User: The target is bacterial fasciclin: MGDSIVDIAVADGRFTTLVAAVQAAGLAETLAGEGSFTVFAPTDDAFAALPEGTVEGLLNDIPALTDILLYHVVDGAVPAETVVTLDSATTLQGSDVTIEVRDGNVFLNGDVQVIITDIQASNGIIHVIDGVLLPQ

The starting nanobody, numbered sequentially like the target, is: DVQLVESGGGLVQPGGSLRLSCAASGDISRLHNIGWYRQAPGKQRELVATIFRSGLIIYADSVKGRFTISRDNAKNTVYLQMNSLRPEDTAVYYCNAIKRISKRRRADYWGQGTLVTVSS

Folding the sequences together gives this model.
Amino acid sequence: MGDSIVDIAVADGRFTTLVAAVQAAGLAETLAGEGSFTVFAPTDDAFAALPEGTVEGLLNDIPALTDILLYHVVDGAVPAETVVTLDSATTLQGSDVTIEVRDGNVFLNGDVQVIITDIQASNGIIHVIDGVLLPQ
Amino acid sequence: DVQLVESGGGLVQPGGSLRLSCAASGDISRLHNIGWYRQAPGKQRELVATIFRSGLIIYADSVKGRFTISRDNAKNTVYLQMNSLRPEDTAVYYCNAIKRISKRRRADYWGQGTLVTVSS
Repeated sequence: MGDSIVDIAVADGRFTTLVAAVQAAGLAETLAGEGSFTVFAPTDDAFAALPEGTVEGLLNDIPALTDILLYHVVDGAVPAETVVTLDSATTLQGSDVTIEVRDGNVFLNGDVQVIITDIQASNGIIHVIDGVLLPQ
Repeated sequence: DVQLVESGGGLVQPGGSLRLSCAASGDISRLHNIGWYRQAPGKQRELVATIFRSGLIIYADSVKGRFTISRDNAKNTVYLQMNSLRPEDTAVYYCNAIKRISKRRRADYWGQGTLVTVSS
């Protein structure tokens, strides 16, 4: 078993909310499996920036939770040097995330910043973000 | 730079209904969400319902099926329709909005609150 995206997120300690959400939605096996994914992974601090009570509400609405989680995943391994060339990326949820570079920083959907890039996993790439992406 | 004004609170009998309004004004174009929290005396503030710019709606479990949040974009107003009211719904209801969702740049806005009393 190599270090999959899920293995890295579990071991890191900054992604406990993301891991719990992925497990609740039944996506852990999908994201731990073979293939190639890019995950824009919100930290626990990113989830804390949502209005209080939002995470609890999503855990009680699995279809909505699943929709949001898949909005953080792009099919294929997309390194940061490719991300910065794109105006958008289509997610597994089906909607696009917009991509913008401002002052040398990458912003998703106009507001969410990529803070750590190119964490290599056996099944793809993790980019760490400072906010939760919501489909537009 | 964002003002939120609640209205619609009052006294109602158990089983009754009320509709709360939250009118938003000022620099509101980048609000991420707008919604309702409530605080009963001696208790912590809790989420009631919120609607995100995307149309995502989150309800607290205690109000699901009884309360409905909605938005009128032409009036920049969010409504909370409260049906089948119970004495435990008695609280001050506050409108809340968040302008930025990143922890580094988050900005919260709160209204003054409107009292809802559910009592025989």

Model: All structures and binding effects here are predictions, as none of these binders has been made or tested.

User: What does N33V+K103R do?

Model: Binder N33, in CDR1, rests on target P51, and K103, in CDR3, grazes target D130. Predicted binding is greatly reduced. No reliable pose emerges, so contacts cannot explain the loss.

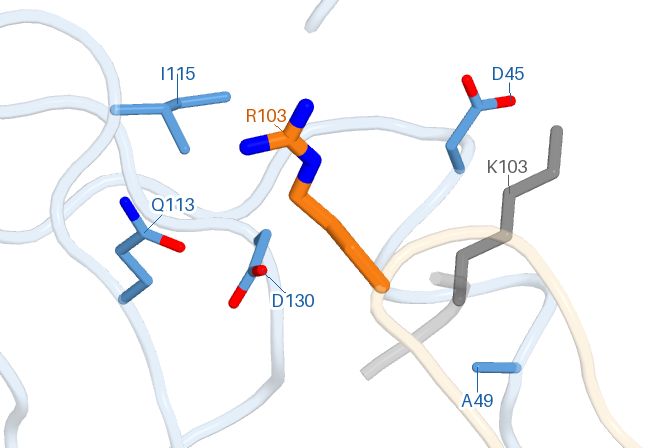
K103R near target D45, A49, Q113 and D130, with the old side chain gray, the new one orange and target residues blue. Each close-up shows one of several predicted models, with close polar atoms joined by dashes; a bond that most other predictions lack is treated as absent in the text.

User: And N33P+K103R?

Model: The same contacts with target P51 and D130 are at stake. This candidate is also expected to be a much weaker binder. Its placement is uncertain, and neither substitution can be blamed alone.

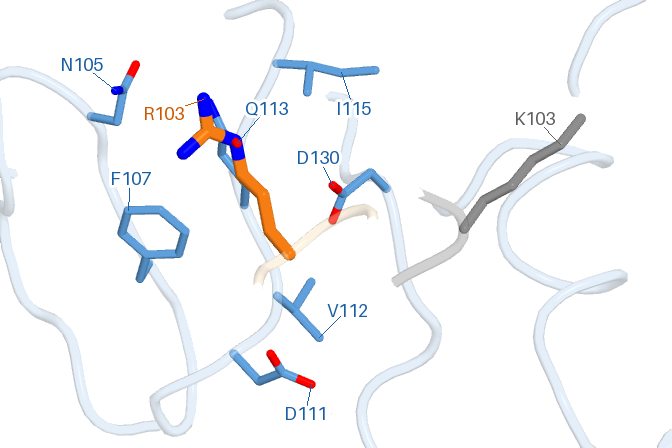
K103R overlaid on the parent's pose, near target D111, Q113 and D130.

User: What about S54Y+I98F?

Model: S54, in CDR2, brushes target P135 and Q136, while I98, in CDR3, lies against target P51. The predicted loss is large. There is no dependable pose, though two added rings might crowd the interface.

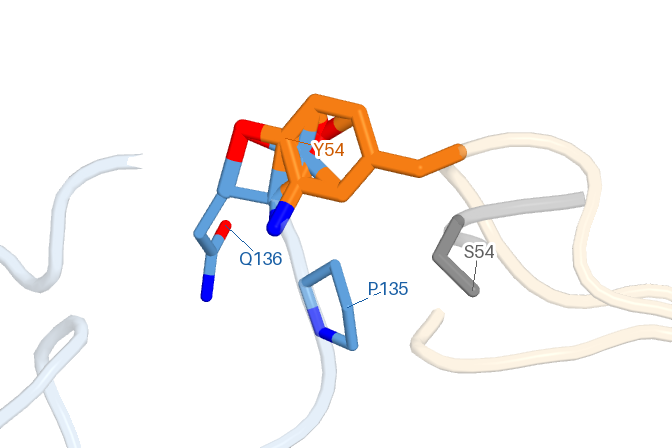
S54Y beside target P135 and Q136.

User: How does F52S+S54Y fare?

Model: F52, in CDR2, contacts target P51, T54 and L134, and binder S54 skims target P135 and Q136. Predicted binding falls sharply. The new contacts are uncertain, but serine probably cannot cover the ring's largely nonpolar patch.

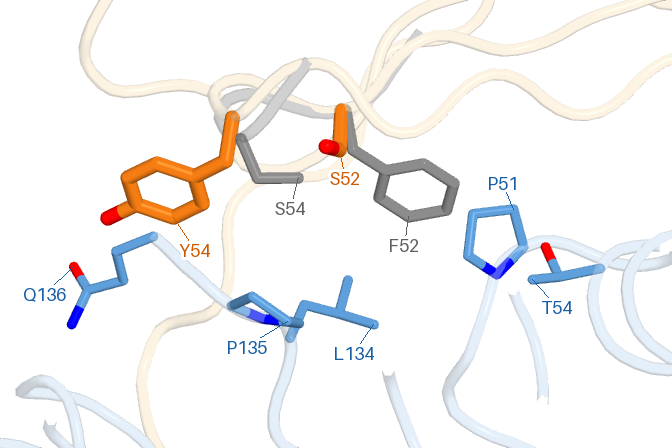
F52S+S54Y overlaid on the parent's pose, with target P51, T54, L134 and P135.

User: And S54T+Y59V?

Model: Binder S54 lightly touches target P135 and Q136, as CDR2's Y59 does target G57. Predicted binding is improved, and this becomes the parent. Binder T54 grazes target L134 and P135, binder V59 has no steady contact, and binder I58 loses target T54. These contacts do not explain the gain.

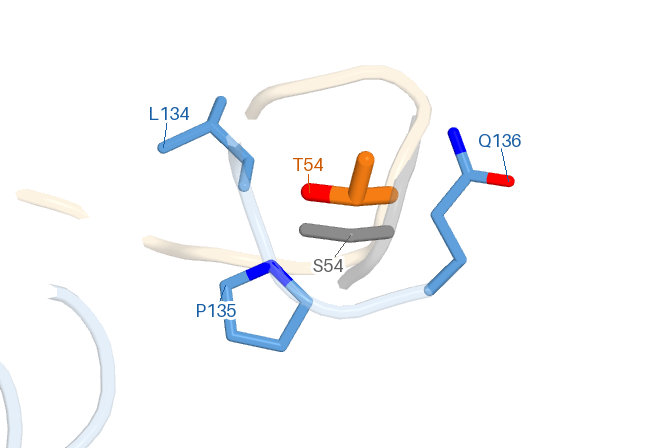
S54T beside target L134, P135 and Q136.

User: What comes of F52P+L56I?

Model: Binder F52 covers target P51, T54 and L134, and L56, also in CDR2, shares that leucine. A large predicted loss follows. No pose is trustworthy, but proline removes the ring and may distort the loop.

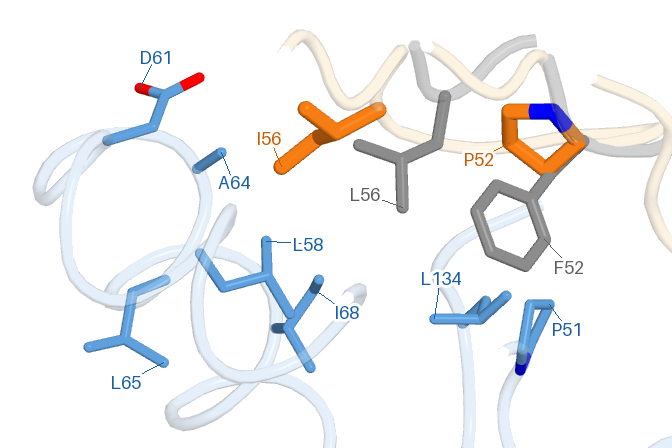
F52P+L56I overlaid on the parent's pose, near target P51, I68 and L134.

User: What about I58V+K103R?

Model: I58, in CDR2, sits against target G57 and L58, and binder K103 skims target A49 and D130. This candidate is expected to be a stronger binder, and both substitutions carry forward. Binder V58 keeps those partners and adds target T54, while binder R103 lies against and hydrogen-bonds to target Q113. Binder L56 and D61 regain target I68 and N60, respectively. Valine may let CDR2 settle closer, and arginine offers more hydrogen-bond donors, but their contributions are not separated.

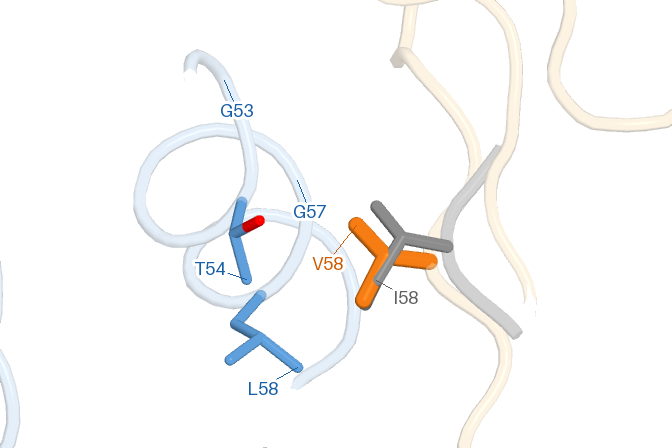
I58V with target G53, T54, G57 and L58.

User: And V58N+R106F?

Model: Binder V58 contacts target T54, G57 and L58, and CDR3's R106 hydrogen-bonds to the backbone of target A49. Predicted binding is much reduced. The pose is unresolved, though asparagine may be too polar here, and phenylalanine's side chain cannot donate that bond.

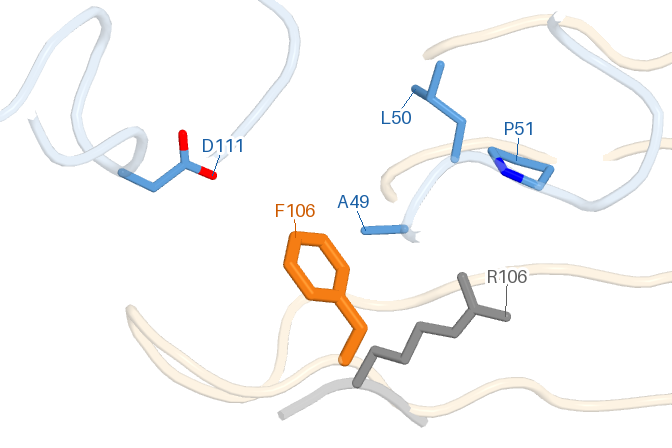
R106F overlaid on the parent's pose, near target A49, L50 and P51.

User: How about R100Y+R103Q?

Model: In CDR3, R100 forms a salt bridge with target D111, and R103 hydrogen-bonds to target Q113. The result is a large predicted loss. Binder Y100 bonds to target A49's backbone, while binder Q103 meets target F107 and D111, bonding to the latter's backbone. Neutral contacts apparently compensate poorly for the lost charge pair.

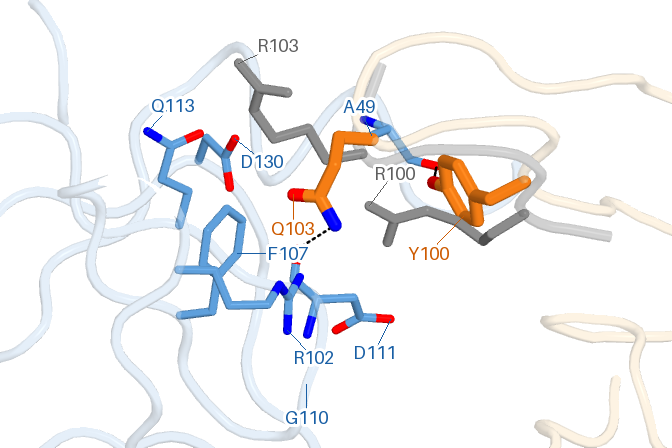
R100Y+R103Q among target A49, F107, D111 and Q113.

User: What does N33V+R103N do?

Model: Binder N33 now only grazes target P51, and binder R103 bonds to target Q113. Predicted binding drops steeply. Binder V33 rests on target P51, and binder N103 hydrogen-bonds to target Q113 and D130. However, binder R100 loses its salt bridge to target D111, which may outweigh those additions.

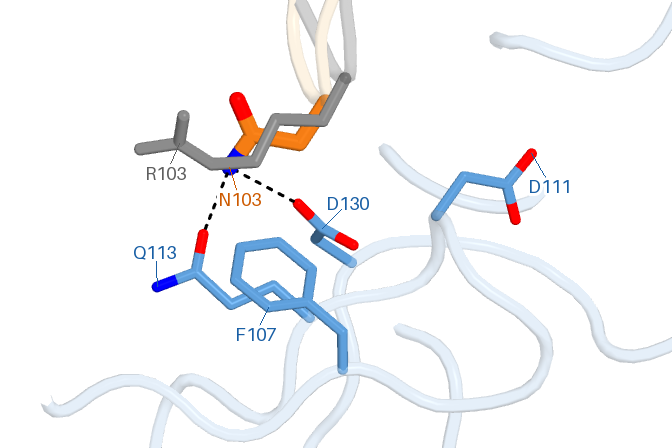
R103N near target F107, D111, Q113 and D130.

User: And F52W+R106Y?

Model: Binder F52 spans target P51, T54 and L134, and binder R106 bonds to target A49's backbone. A far weaker binder is expected. It cannot be placed reliably, so crowding by the larger tryptophan is only a guess.

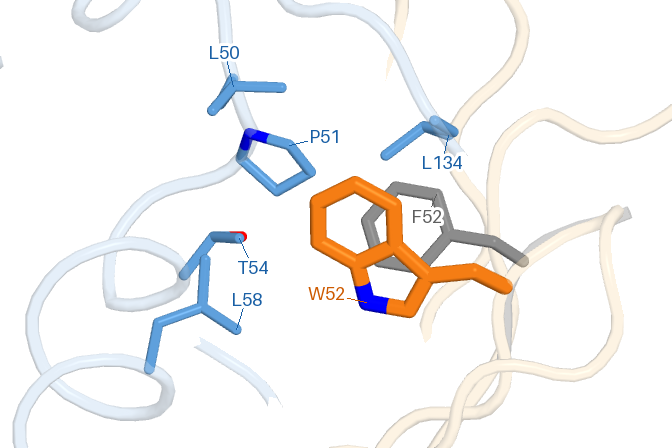
F52W among target P51, T54, L58 and L134.

User: What about T54N+R100S?

Model: Binder T54 brushes target L134 and P135, and binder R100 pairs with target D111. Predicted binding is greatly reduced. Binder N54 hydrogen-bonds to target P135's backbone and binder S100 to target D111, while binder I101 gains target A49, L50 and D111. Yet the salt bridge disappears, as does packing by binder Y37 on target E52 and binder L56 on target I68 and L134. Those losses probably dominate.

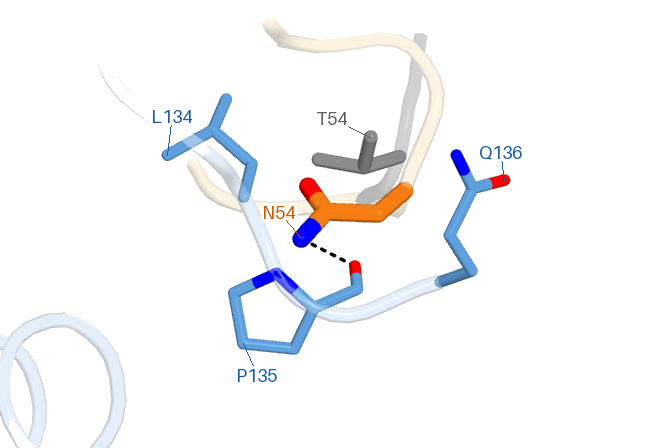
T54N beside target L134, P135 and Q136.

User: How does R103M+R106K fare?

Model: These binder arginines hydrogen-bond to target Q113 and the A49 backbone, respectively. The predicted loss is large. Binder M103 lies against target D111, V112, D130 and G131, while binder K106 merely skims target A48, A49 and L50. Both bonds vanish, and nonpolar methionine seems ill suited to an acidic patch.

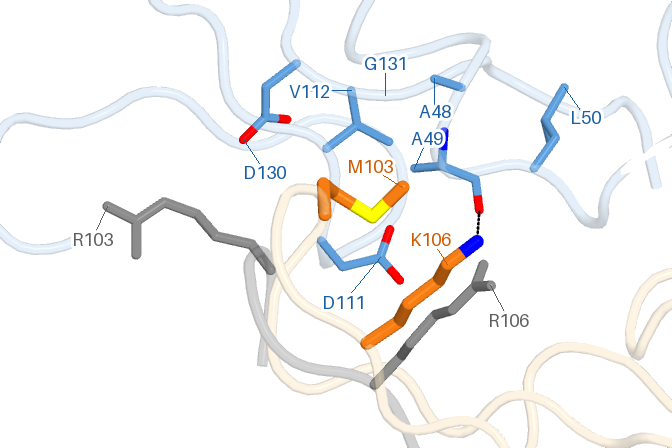
R103M+R106K with target A49, D111, V112 and D130.

User: And V59Y+I98G?

Model: Binder V59 grazes target G57, and binder I98 rests on target P51. There is a predicted gain, making this the parent. The restored binder Y59 also just grazes target G57, and binder G98 has no steady contact. Elsewhere, binder R100 adds a salt bridge to target D130, and binder R106 settles on target P51. Glycine may give CDR3 room to rearrange, although the returning tyrosine could also contribute.

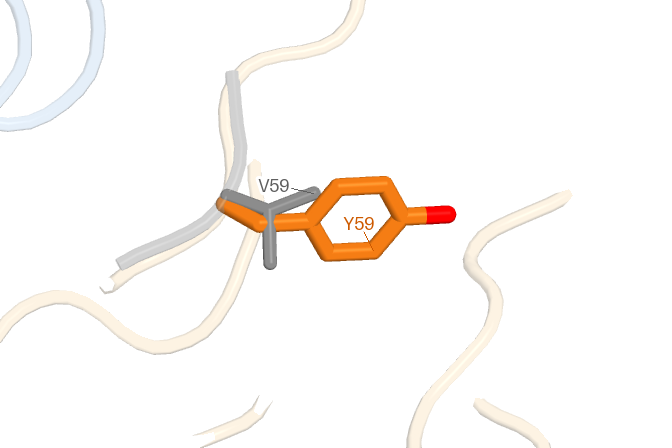
V59Y, with no target residue close enough to draw.

User: What comes of V58R+R105F?

Model: Binder V58 sits on target T54, G57 and L58, while CDR3's R105 brushes target A49. This candidate is expected to be a much weaker binder. Binder R58 bonds to target G57's backbone and pairs with target D61, and binder F105 has no lasting contact. Other salt bridges appear, but binder L47, F52 and L56 lose target G53, T54 and I68, respectively. The long arginine may pry that packing apart.

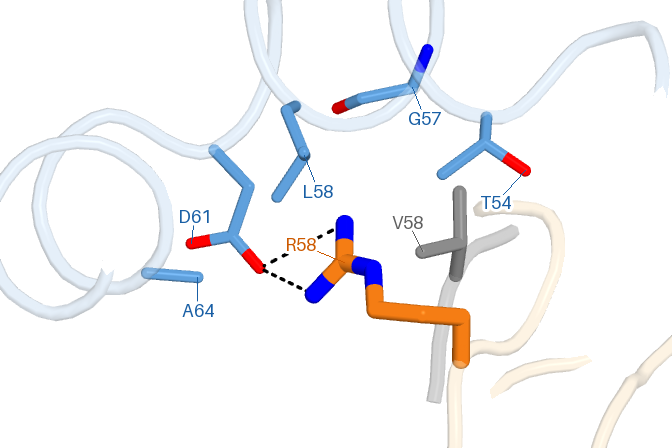
V58R beside target T54, G57, L58 and D61.

User: How about R103I+R106F?

Model: Binder R103 bonds to target Q113, and binder R106 lies on target P51. Predicted binding falls sharply. No clear pose results, though shedding two positive charges may weaken attraction to this acidic target.

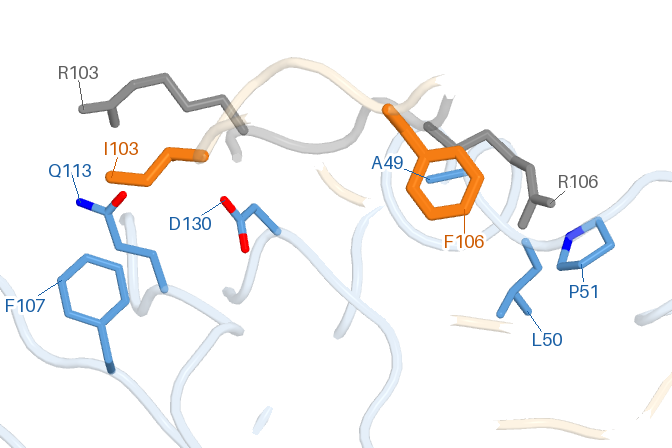
R103I+R106F near target P51, Q113 and D130.

User: And N33P+V58I?

Model: Binder N33 contacts target P51, and binder V58 meets target T54, G57 and L58. The predicted loss is large, and the pose uncertain. Earlier parents accommodate isoleucine, so proline distorting CDR1 is the likelier cause.

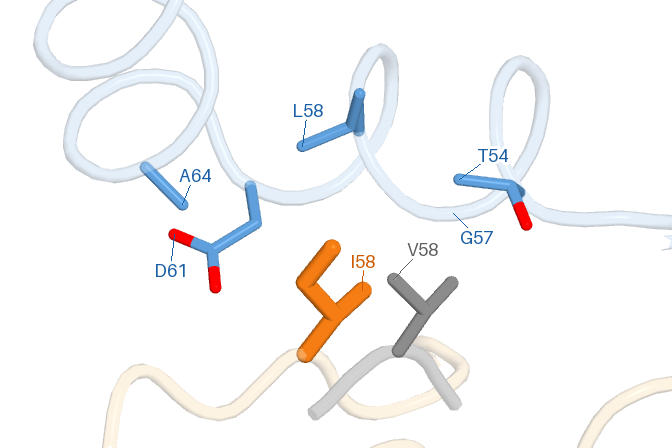
V58I beside target T54, G57 and L58.

User: What does T54P+R106S do?

Model: Binder T54 now rests on target L134, and binder R106 on target P51. Predicted binding is much reduced. Binder P54 has no steady contact, binder S106 only grazes target A49, and binder R103 loses its bond to target Q113. Both loops appear to lose support.

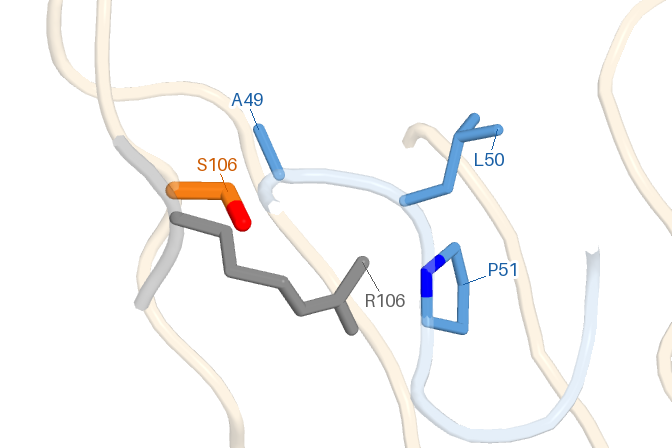
R106S near target A49, L50 and P51.

User: Which design is best overall?

Model: The one carrying S54T+I58V+I98G+K103R has a confidently modelled interface and is expected to be a far stronger binder than the start: DVQLVESGGGLVQPGGSLRLSCAASGDISRLHNIGWYRQAPGKQRELVATIFRTGLIVYADSVKGRFTISRDNAKNTVYLQMNSLRPEDTAVYYCNAGKRISRRRRADYWGQGTLVTVSS

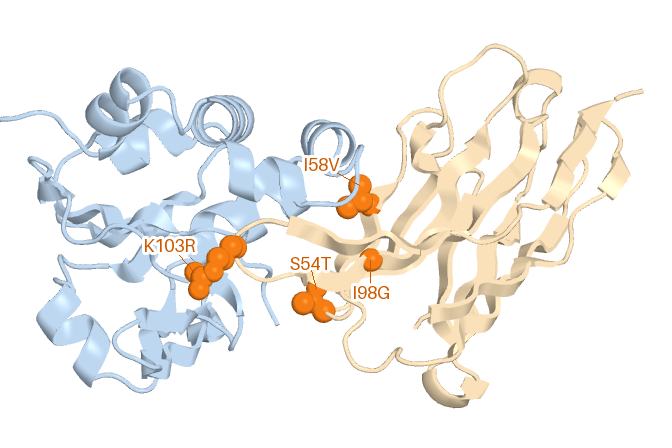
The final complex, with the target pale blue, the binder pale orange and side chains that differ from the start as orange spheres.

User: What does this target want from a binder?

Model: The predictions favor snug nonpolar packing beside a positively charged CDR3, though paired substitutions leave individual roles inferred. In CDR2, they favor phenylalanine at 52 over target P51, T54 and L134, threonine at 54 on target L134, leucine at 56 on target I68 and L134, and compact valine at 58 against the target helix bearing G57 and L58. Binder N33 meets target P51, while framework Y37 holds target E52, L47 meets target G53, and D61 and K64 contact target N60.

In CDR3, they favor glycine at 98, alongside binder Y59, followed by arginines: R100 for target D111 and D130, R103 for target Q113, the unvaried R104 for target D45, and R106 for target P51. They disfavor replacing binder N33, F52, R100, R103 or R106, putting proline at 33, 52 or 54, and trading established packing for extra polar contacts.